# Editing a nanobody against an HTH asnC-type domain-containing protein

Target, an HTH asnC-type domain-containing protein: MGEMDATDRQLVTLLQQDSRLPNAQLAEKLNISASACWRRVKALEQTGVIKRYAAIVEPKAMGLRFEAMVHVHLTRHDASALASFISAIQSRKEVTECFATTGQADYHLRVLCRDIEAYNAFLESFLFLHPAVNSATTNVILRQIKANAPITG

Starting nanobody, numbered sequentially along its chain: QVQLQESGGGLVQAGGSLRLSCAASGSNPSIAAMGWYRQAPGKQRELVAHSPQYTPPVYADSVKGRFTISRDNAKNTVYLQMNSLKPEDTAVYYCNAKVARSPFPFRSYWGQGTQVTVSS

Predicted starting complex, target first:
């Protein structure tokens, strides 16, 4: 984490704030040549420090007014049952994030839906059906206080 | 606590029919969905049929057209009508209930299972 030089750290910071900055403008802010800036950005992409570029979209502007954190407890699983559950999660577009946390094989999902009726349908078509699921708790997200903060080393 | 009592299993010849039932009892449960799962020896428990509250029943592909799930909500009872039974339907059949607390938390409850054996 501390192995990047100062210029690379500044470059990553700038790109996290606004990745649409032209290369010349990045180079100027970093006091380096345009060609050096370009090479540094390519290296960061090729080494995986920069994973991808994507727009961050406002869910409500897309008509997605229901957002929840869903805490799923599994009853019992072997590797096959767990893989089935994970595969099902990956196929559901309503699930934007999923975490397996320490301690137990509990899963935590961030779910976006149009409304409460769509969320109920999601439950009925997925979590209610999967035999490995013992229980789930829904915490409706009232508002997002902080998200997508720049990653600093 | 919710308790599930299954009945209707047994031995039947291929092509025959069985009707499974499962009654849920306990302190005033709010049942959001009921369903049937099965487990054959050496296999994972799999969905057979599921009767949710808001969407139509769901069936495993292997039983679609042969099995019918229905509910009597006044009795908190779910039924599985199994027609055109095949030897591969042999398994222990488990009743499942999703018991919801307002607004959305739910917990699964399982019955003890009933054996269905289909002979050729």
């Amino acid at each position: 984490m501390g192995e990047m030089d100062a210029t690379d750290r500044q470059l990553v910071t700038l790109l996290q704030q606004d990745s649409r900055l032209p290369n010349a403008q990045l180079a100027e802010k970093l006091n380096i040549s345009a060609s050096a800036c370009w090479r540094r950005v390519k290296a960061l992409e090729q080494t995986g420090v920069i994973k991808r570029y994507a727009a961050i979209v406002e869910p409500k502007a897309m008509g997605l007014r229901f957002e929840a954190m869903v805490h799923v407890h599994l009853t019992r699983h072997d590797a096959s049952a767990l893989a089935s559950f994970i595969s099902a999660i990956q196929s559901r577009k309503e699930v934007t994030e999923c975490f397996a946390t320490t301690g137990q094989a509990d899963y935590h999902l961030r779910v976006l839906c149009r409304d409460i009726e769509a969320y109920n349908a999601f439950l009925e078509s997925f979590l209610f059906l999967h035999p490995a699921v013992n229980s789930a708790t829904t915490n409706v997200i009232l508002r997002q206080i902080k998200a997508n903060a720049p990653i600093t080393g | 606590q919710v308790q599930l009592q299954e009945s209707g299993g047994g031995l039947v010849q291929a092509g025959g029919s069985l009707r499974l039932s499962c009654a849920a009892s306990g302190s005033n449960p709010s049942i959001a969905a009921m369903g049937w799962y099965r487990q054959a020896p050496g296999k994972q428990r799999e969905l057979v049929a599921h009767s949710p509250q808001y969407t139509p029943p769901v069936y495993a592909d292997s039983v679609k057209g042969r099995f019918t799930i229905s509910r009597d909500n006044a009795k908190n009872t779910v039924y599985l009508q199994m027609n055109s039974l095949k030897p591969e339907d042999t398994a222990v059949y488990y009743c499942n209930a999703k018991v919801a607390r307002s607004p959305f938390p739910f917990r699964s409850y399982w019955g003890q299972g009933t054996q269905v054996t289909v002979s050729s």

Every structure and binding effect here is computed; none comes from an experiment.

## P to A at position 52

Q: The binder's P52, in CDR2, rests against target E124. What does alanine do there?

A: The modelled interface improves, making this the current lead. A52 still touches E124, and the contacts do not explain the gain; removing proline's ring may let the loop settle.

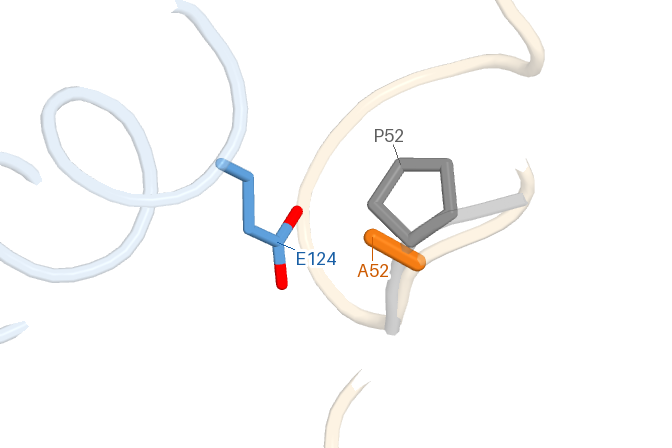
P to A at position 52 beside E124, with the old side chain gray, the new orange and target residues blue. In every panel, a dashed line is a polar contact in that particular model; the description keeps to bonds found in a majority of the models.

## K to Y at position 98, S to R at position 108

Q: In CDR3, K98 touches target F128 and hydrogen-bonds to its backbone, while S108 pairs backbones with target N134. How do larger residues fare?

A: Predicted binding is weaker. Both add hydrogen bonds to the target's backbone, but binder F106 loses target L127 and V133, suggesting costly crowding.

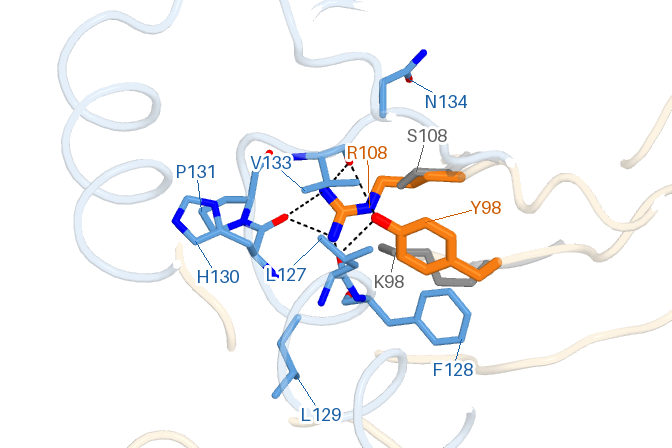
The edits at 98 and 108 near target F128, V133 and N134.

## F to H at position 104

Q: CDR3's F104 lies against target I116, Y119, T138 and V140. What if it becomes histidine?

A: Predicted binding hardly changes. H104 only grazes target A136 and T137, so the old hydrophobic contacts seem dispensable.

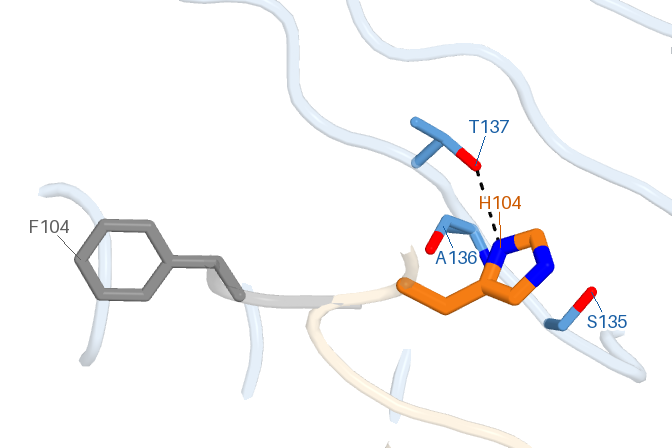
F to H at position 104 near target A136 and T137, with the old binder overlaid on the new pose.

## Y to W at position 54, S to L at position 108

Q: Binder Y54 touches target N120 and E124, and S108 sits against target N134. What does hydrophobic bulk do?

A: The modelled interface deteriorates sharply. No reliable binding arrangement emerges, and either edit could be responsible.

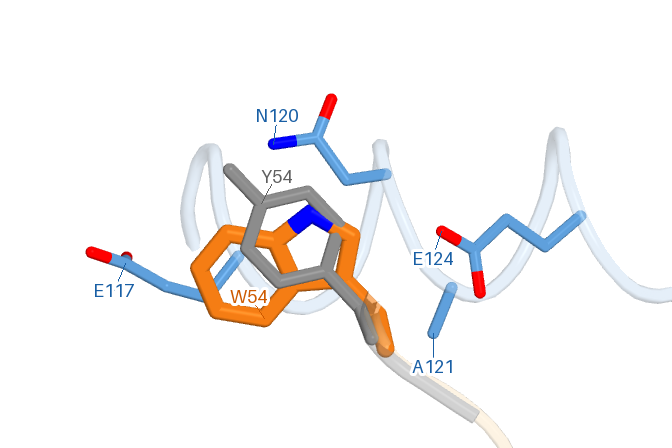
Y to W at position 54 near target N120 and E124.

## Q to E at position 53, K to I at position 98, P to T at position 105

Q: Binder Q53 hydrogen-bonds through its backbone to target E124, K98 contacts target F128, and P105 grazes target T137. What follows from changing all three?

A: The design is predicted to bind much more tightly and becomes the current lead. E53 keeps the backbone bond, I98 lies against F128, and T105 hydrogen-bonds to T137. Binder F104 also gains a backbone bond with target T138. Better strand pairing and a nonpolar neighbour for F128 may both help, though no edit is isolated.

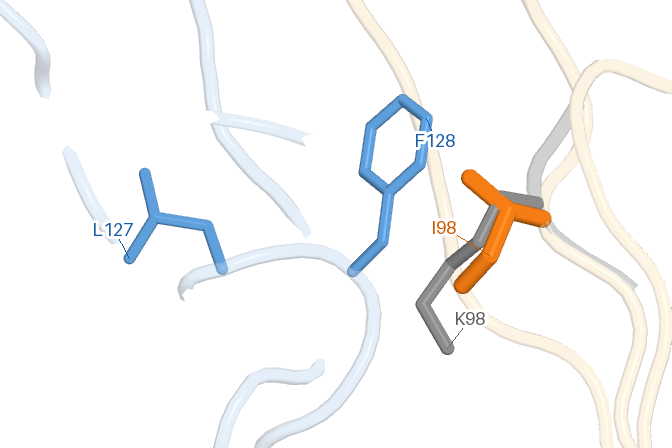
K to I at position 98 beside target L127 and F128.

## E to D at position 53, Y to F at position 54, R to H at position 107

Q: Binder E53 and Y54 bond to target E124 through their backbones, and R107 touches target S135. Do these substitutions matter?

A: The modelled interface is about as good as before. The contacts persist, probably because backbone bonds need no particular side chain.

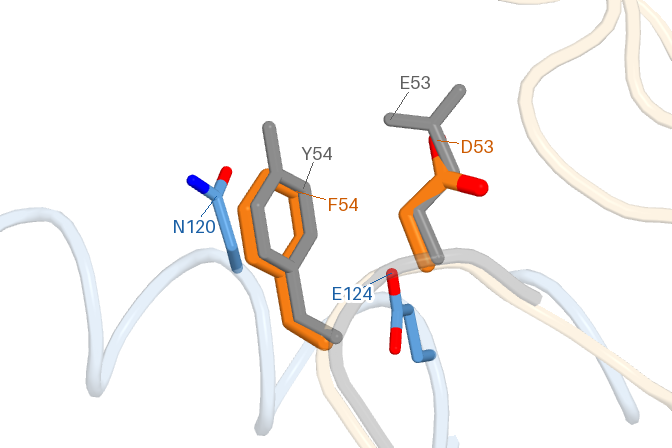
The edits at 53 and 54 near target N120 and E124.

## S to D at position 108

Q: Binder S108 nestles against target N134 and pairs with its backbone. How does an acid fare?

A: Predicted binding is far weaker. The backbone bond survives, but the packing against N134 goes, and binder Y37 and W110 lose target P131. A charge may be hard to accommodate so near the target's backbone.

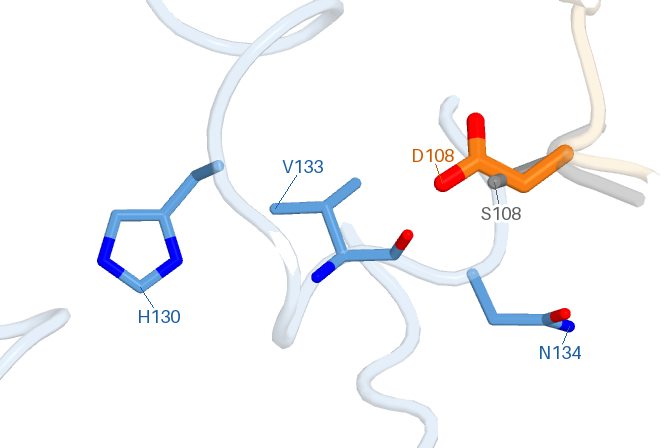
S to D at position 108 near target V133 and N134.

## A to I at position 33

Q: CDR1's A33 touches target F128. What does a larger hydrophobic residue do?

A: The modelled interface deteriorates badly, with no dependable placement of the binder. Isoleucine probably takes space that F128 needs.

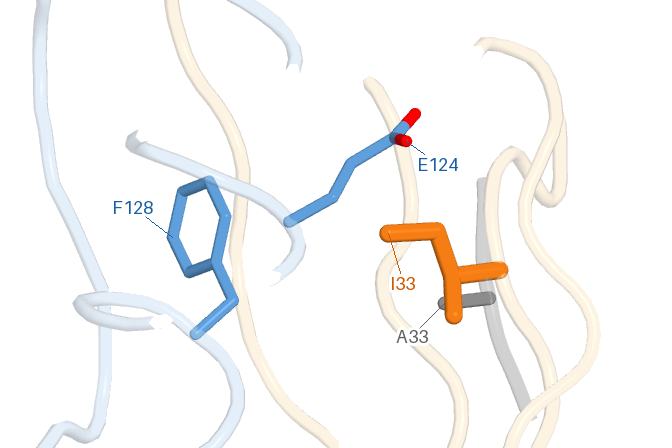
A to I at position 33 near target E124 and F128.

## A to Q at position 52, F to R at position 106

Q: Binder A52 touches target E124, while F106 fits among target L127, F128, V133, S135 and A136. What happens with polar replacements?

A: The variant is predicted to bind more weakly. R106 keeps its backbone bond to A136 but packs only against target L123 and F128, and binder A32 and A33 lose F128. Arginine likely suits this hydrophobic patch poorly, although Q52, still touching E124, may contribute.

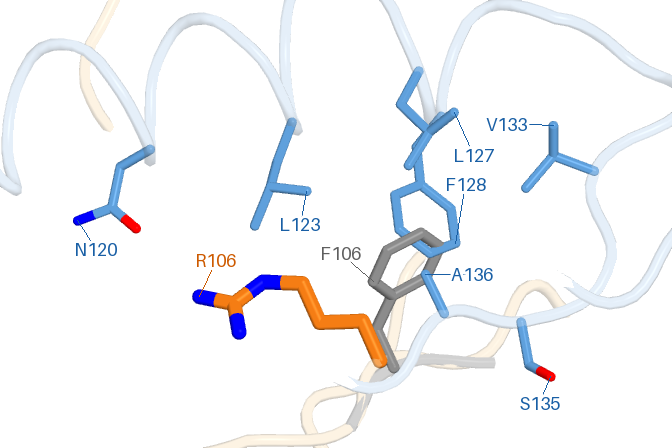
F to R at position 106 near target L123, F128 and A136.

## Y to L at position 54

Q: Binder Y54 lies against target N120 and E124. How does leucine compare?

A: Predicted binding holds steady. L54 keeps both contacts and the backbone bond, so an aromatic ring appears unnecessary.

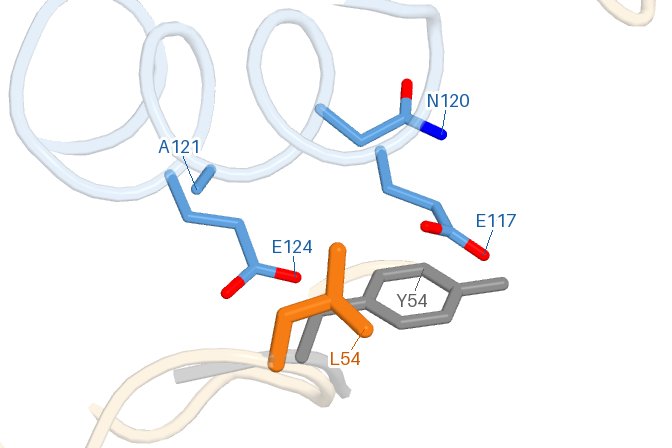
Y to L at position 54 near target N120 and E124.

## E to Q at position 53, I to P at position 98, V to I at position 99

Q: Binder E53 bonds to target E124, I98 touches target F128, and V99 has no lasting contact. What does this combination do?

A: The modelled interface deteriorates. Contacts at the edited positions are unchanged, but binder A32 and A33 lose F128. Proline may distort the base of CDR3, though it is not tested alone.

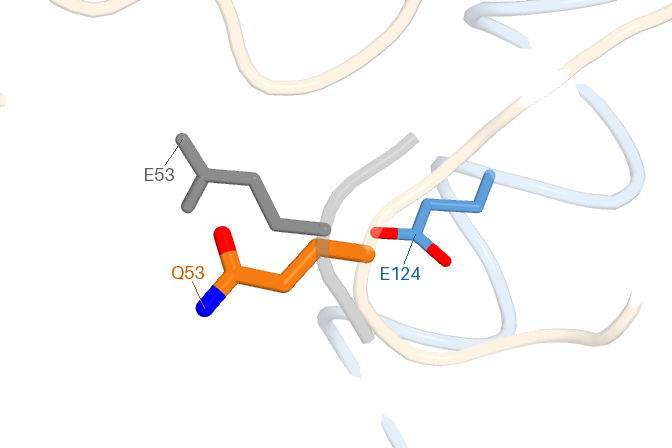
E to Q at position 53 beside target E124.

## T to I at position 55, T to S at position 105, F to W at position 106

Q: Binder T55 touches target A121 and hydrogen-bonds to E124, T105 bonds to target T137, and F106 fills the patch around target F128. What changes?

A: Predicted binding stays about level. I55 trades a side-chain hydrogen bond for packing against target E124 and S125. S105 and W106 preserve their predecessors' contacts, plausibly because they keep a hydroxyl and an aromatic ring.

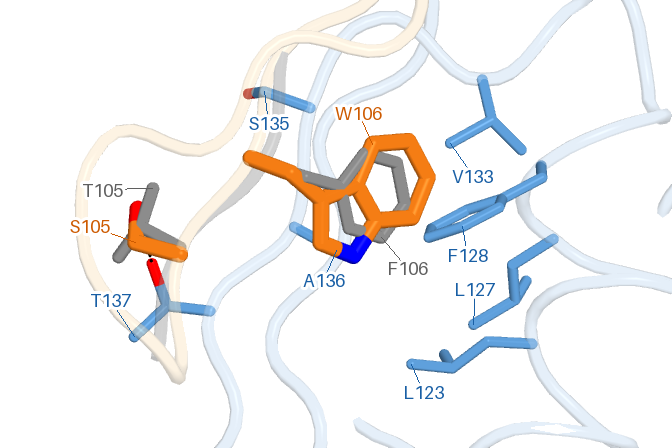
The edits at 105 and 106 near target F128, A136 and T137.

## T to I at position 55, A to W at position 100

Q: Binder T55 contacts target A121 and E124, whereas CDR3's A100 makes no lasting contact. How does this pair fare?

A: Predicted binding is stronger, and this becomes the current lead. I55 packs against target A121, E124 and S125, while W100 reaches target L123 and F128. Added hydrophobic coverage by W100 is the likelier cause, since I55 brought no gain in the previous combination, but neither is isolated.

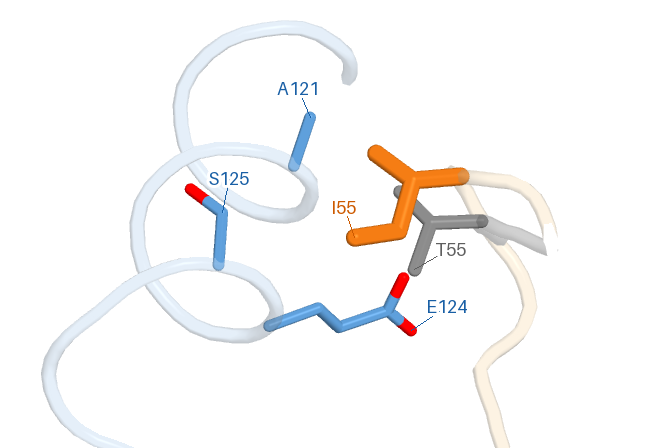
T to I at position 55 near target A121, E124 and S125.

## Y to L at position 54, V to F at position 58, F to K at position 106

Q: Binder Y54 lies along the target helix from E117 to E124, V58 touches target L129, and F106 adjoins target F128. What do these edits bring?

A: The modelled interface deteriorates severely, leaving no trustworthy pose. Leucine at 54 was tolerated earlier, so suspicion falls on F58's bulk or K106's charge.

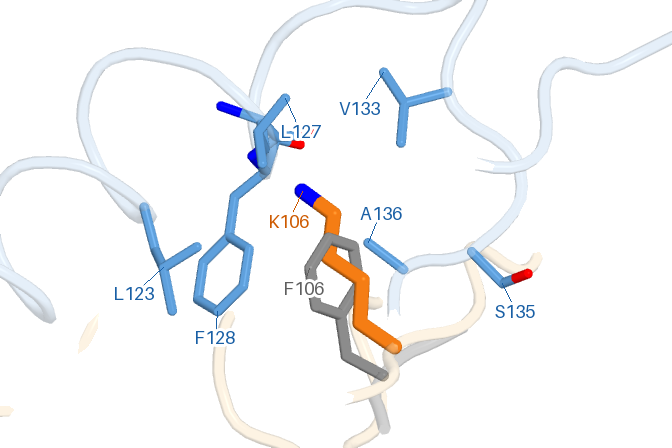
F to K at position 106 near target L127, F128 and V133, with the variant overlaid on the earlier pose.

## Y to M at position 54

Q: Binder Y54 touches target E117, N120, A121 and E124. What about methionine?

A: Predicted binding is essentially unchanged. M54 keeps these contacts, its flexible chain apparently covering the helix equally well.

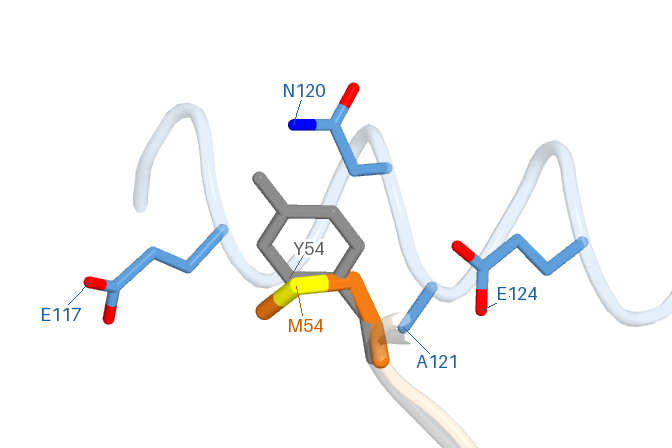
Y to M at position 54 near target E117, N120, A121 and E124.

## A to Y at position 32, F to D at position 106

Q: Binder A32 and F106 both touch target F128. What do tyrosine and aspartate do?

A: The variant is predicted to bind much more weakly. Y32 gains a hydrogen bond to target E124, but D106 packs against F128 alone, and binder W100 loses target L123. A short acid probably cannot fill the hydrophobic patch; Y32 may also crowd it.

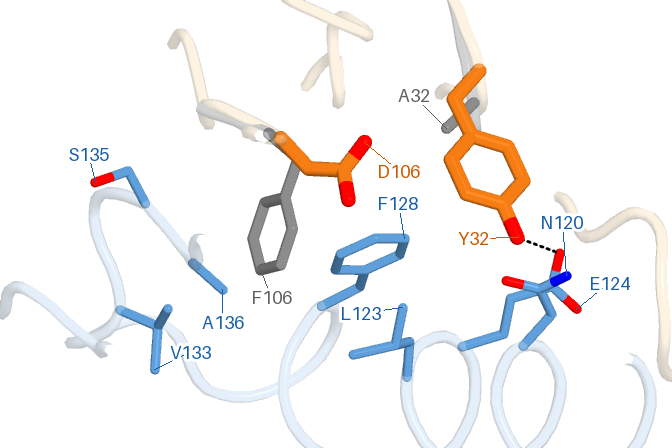
The edits at 32 and 106 near target E124, F128 and A136.

## Y to L at position 54, F to H at position 104

Q: Binder Y54 spans target E117 to E124, and F104 pairs backbones with target T138. What happens when both change?

A: The modelled interface neither gains nor loses much. L54 gives up target E117 and A121, but both backbone bonds remain and may matter more.

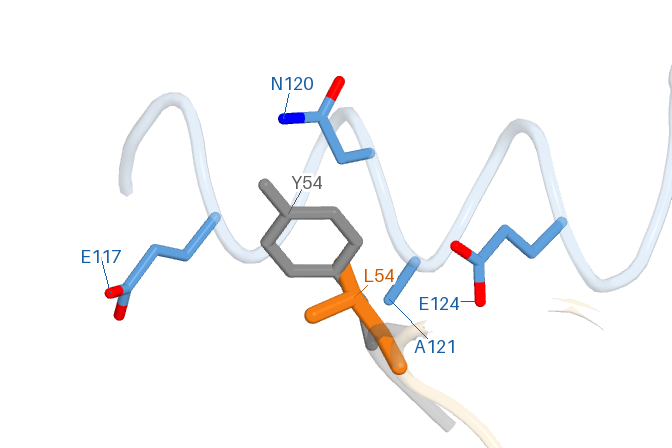
Y to L at position 54 near target E117, N120, A121 and E124.

## A to F at position 52, F to Y at position 104, F to R at position 106

Q: Binder A52 touches target E124, F104 bonds to target T138, and F106 sits beside target L127 and V133. How does this set fare?

A: Predicted binding is weaker. F52 reaches target F128 and L129, Y104 keeps its bond, and R106 hydrogen-bonds to target N120. However, R106 loses L127 and V133, and binder A32 and A33 lose F128, suggesting that the new contacts cannot replace the original packing.

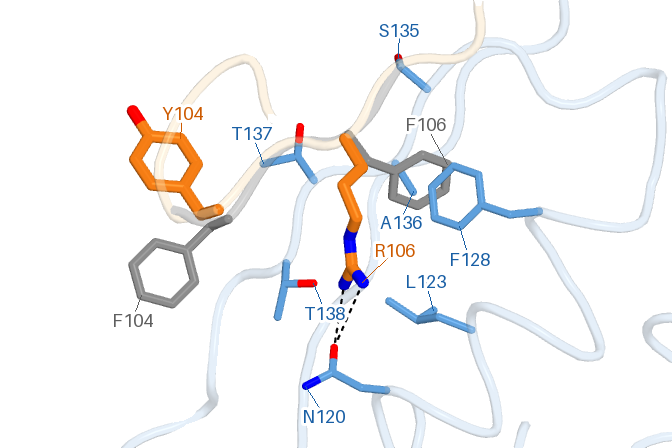
The edits at 104 and 106 near target N120, F128 and T138.

## What this target wants

The best design carries A52, E53, I55, I98, W100 and T105, and is predicted to bind far more tightly than the starting nanobody.

Final sequence: QVQLQESGGGLVQAGGSLRLSCAASGSNPSIAAMGWYRQAPGKQRELVAHSAEYIPPVYADSVKGRFTISRDNAKNTVYLQMNSLKPEDTAVYYCNAIVWRSPFTFRSYWGQGTQVTVSS

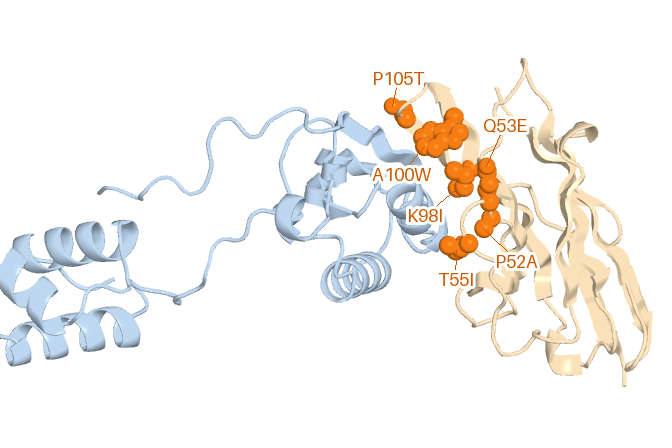
The final complex, with the target pale blue, the binder pale orange and changed side chains as orange spheres.

The predictions favor enclosing target F128 with small residues at binder positions 32 and 33, nonpolar ones at 98 and 100, and an aromatic at 106. They also favor CDR3 backbone pairing with the target strand from N134 to T138, with a hydroxyl at 105 and serine at 108. CDR2 holds target E124 through its backbone, with alanine preferred to proline at 52. Binder positions 54 and 104 tolerate several side chains.

The predictions disfavor isoleucine at 33 and aspartate at 108. Every variant with a charge at 106 also has weaker predicted binding, though always alongside other edits. Extra hydrogen bonds do not appear to compensate for disturbed packing around target F128.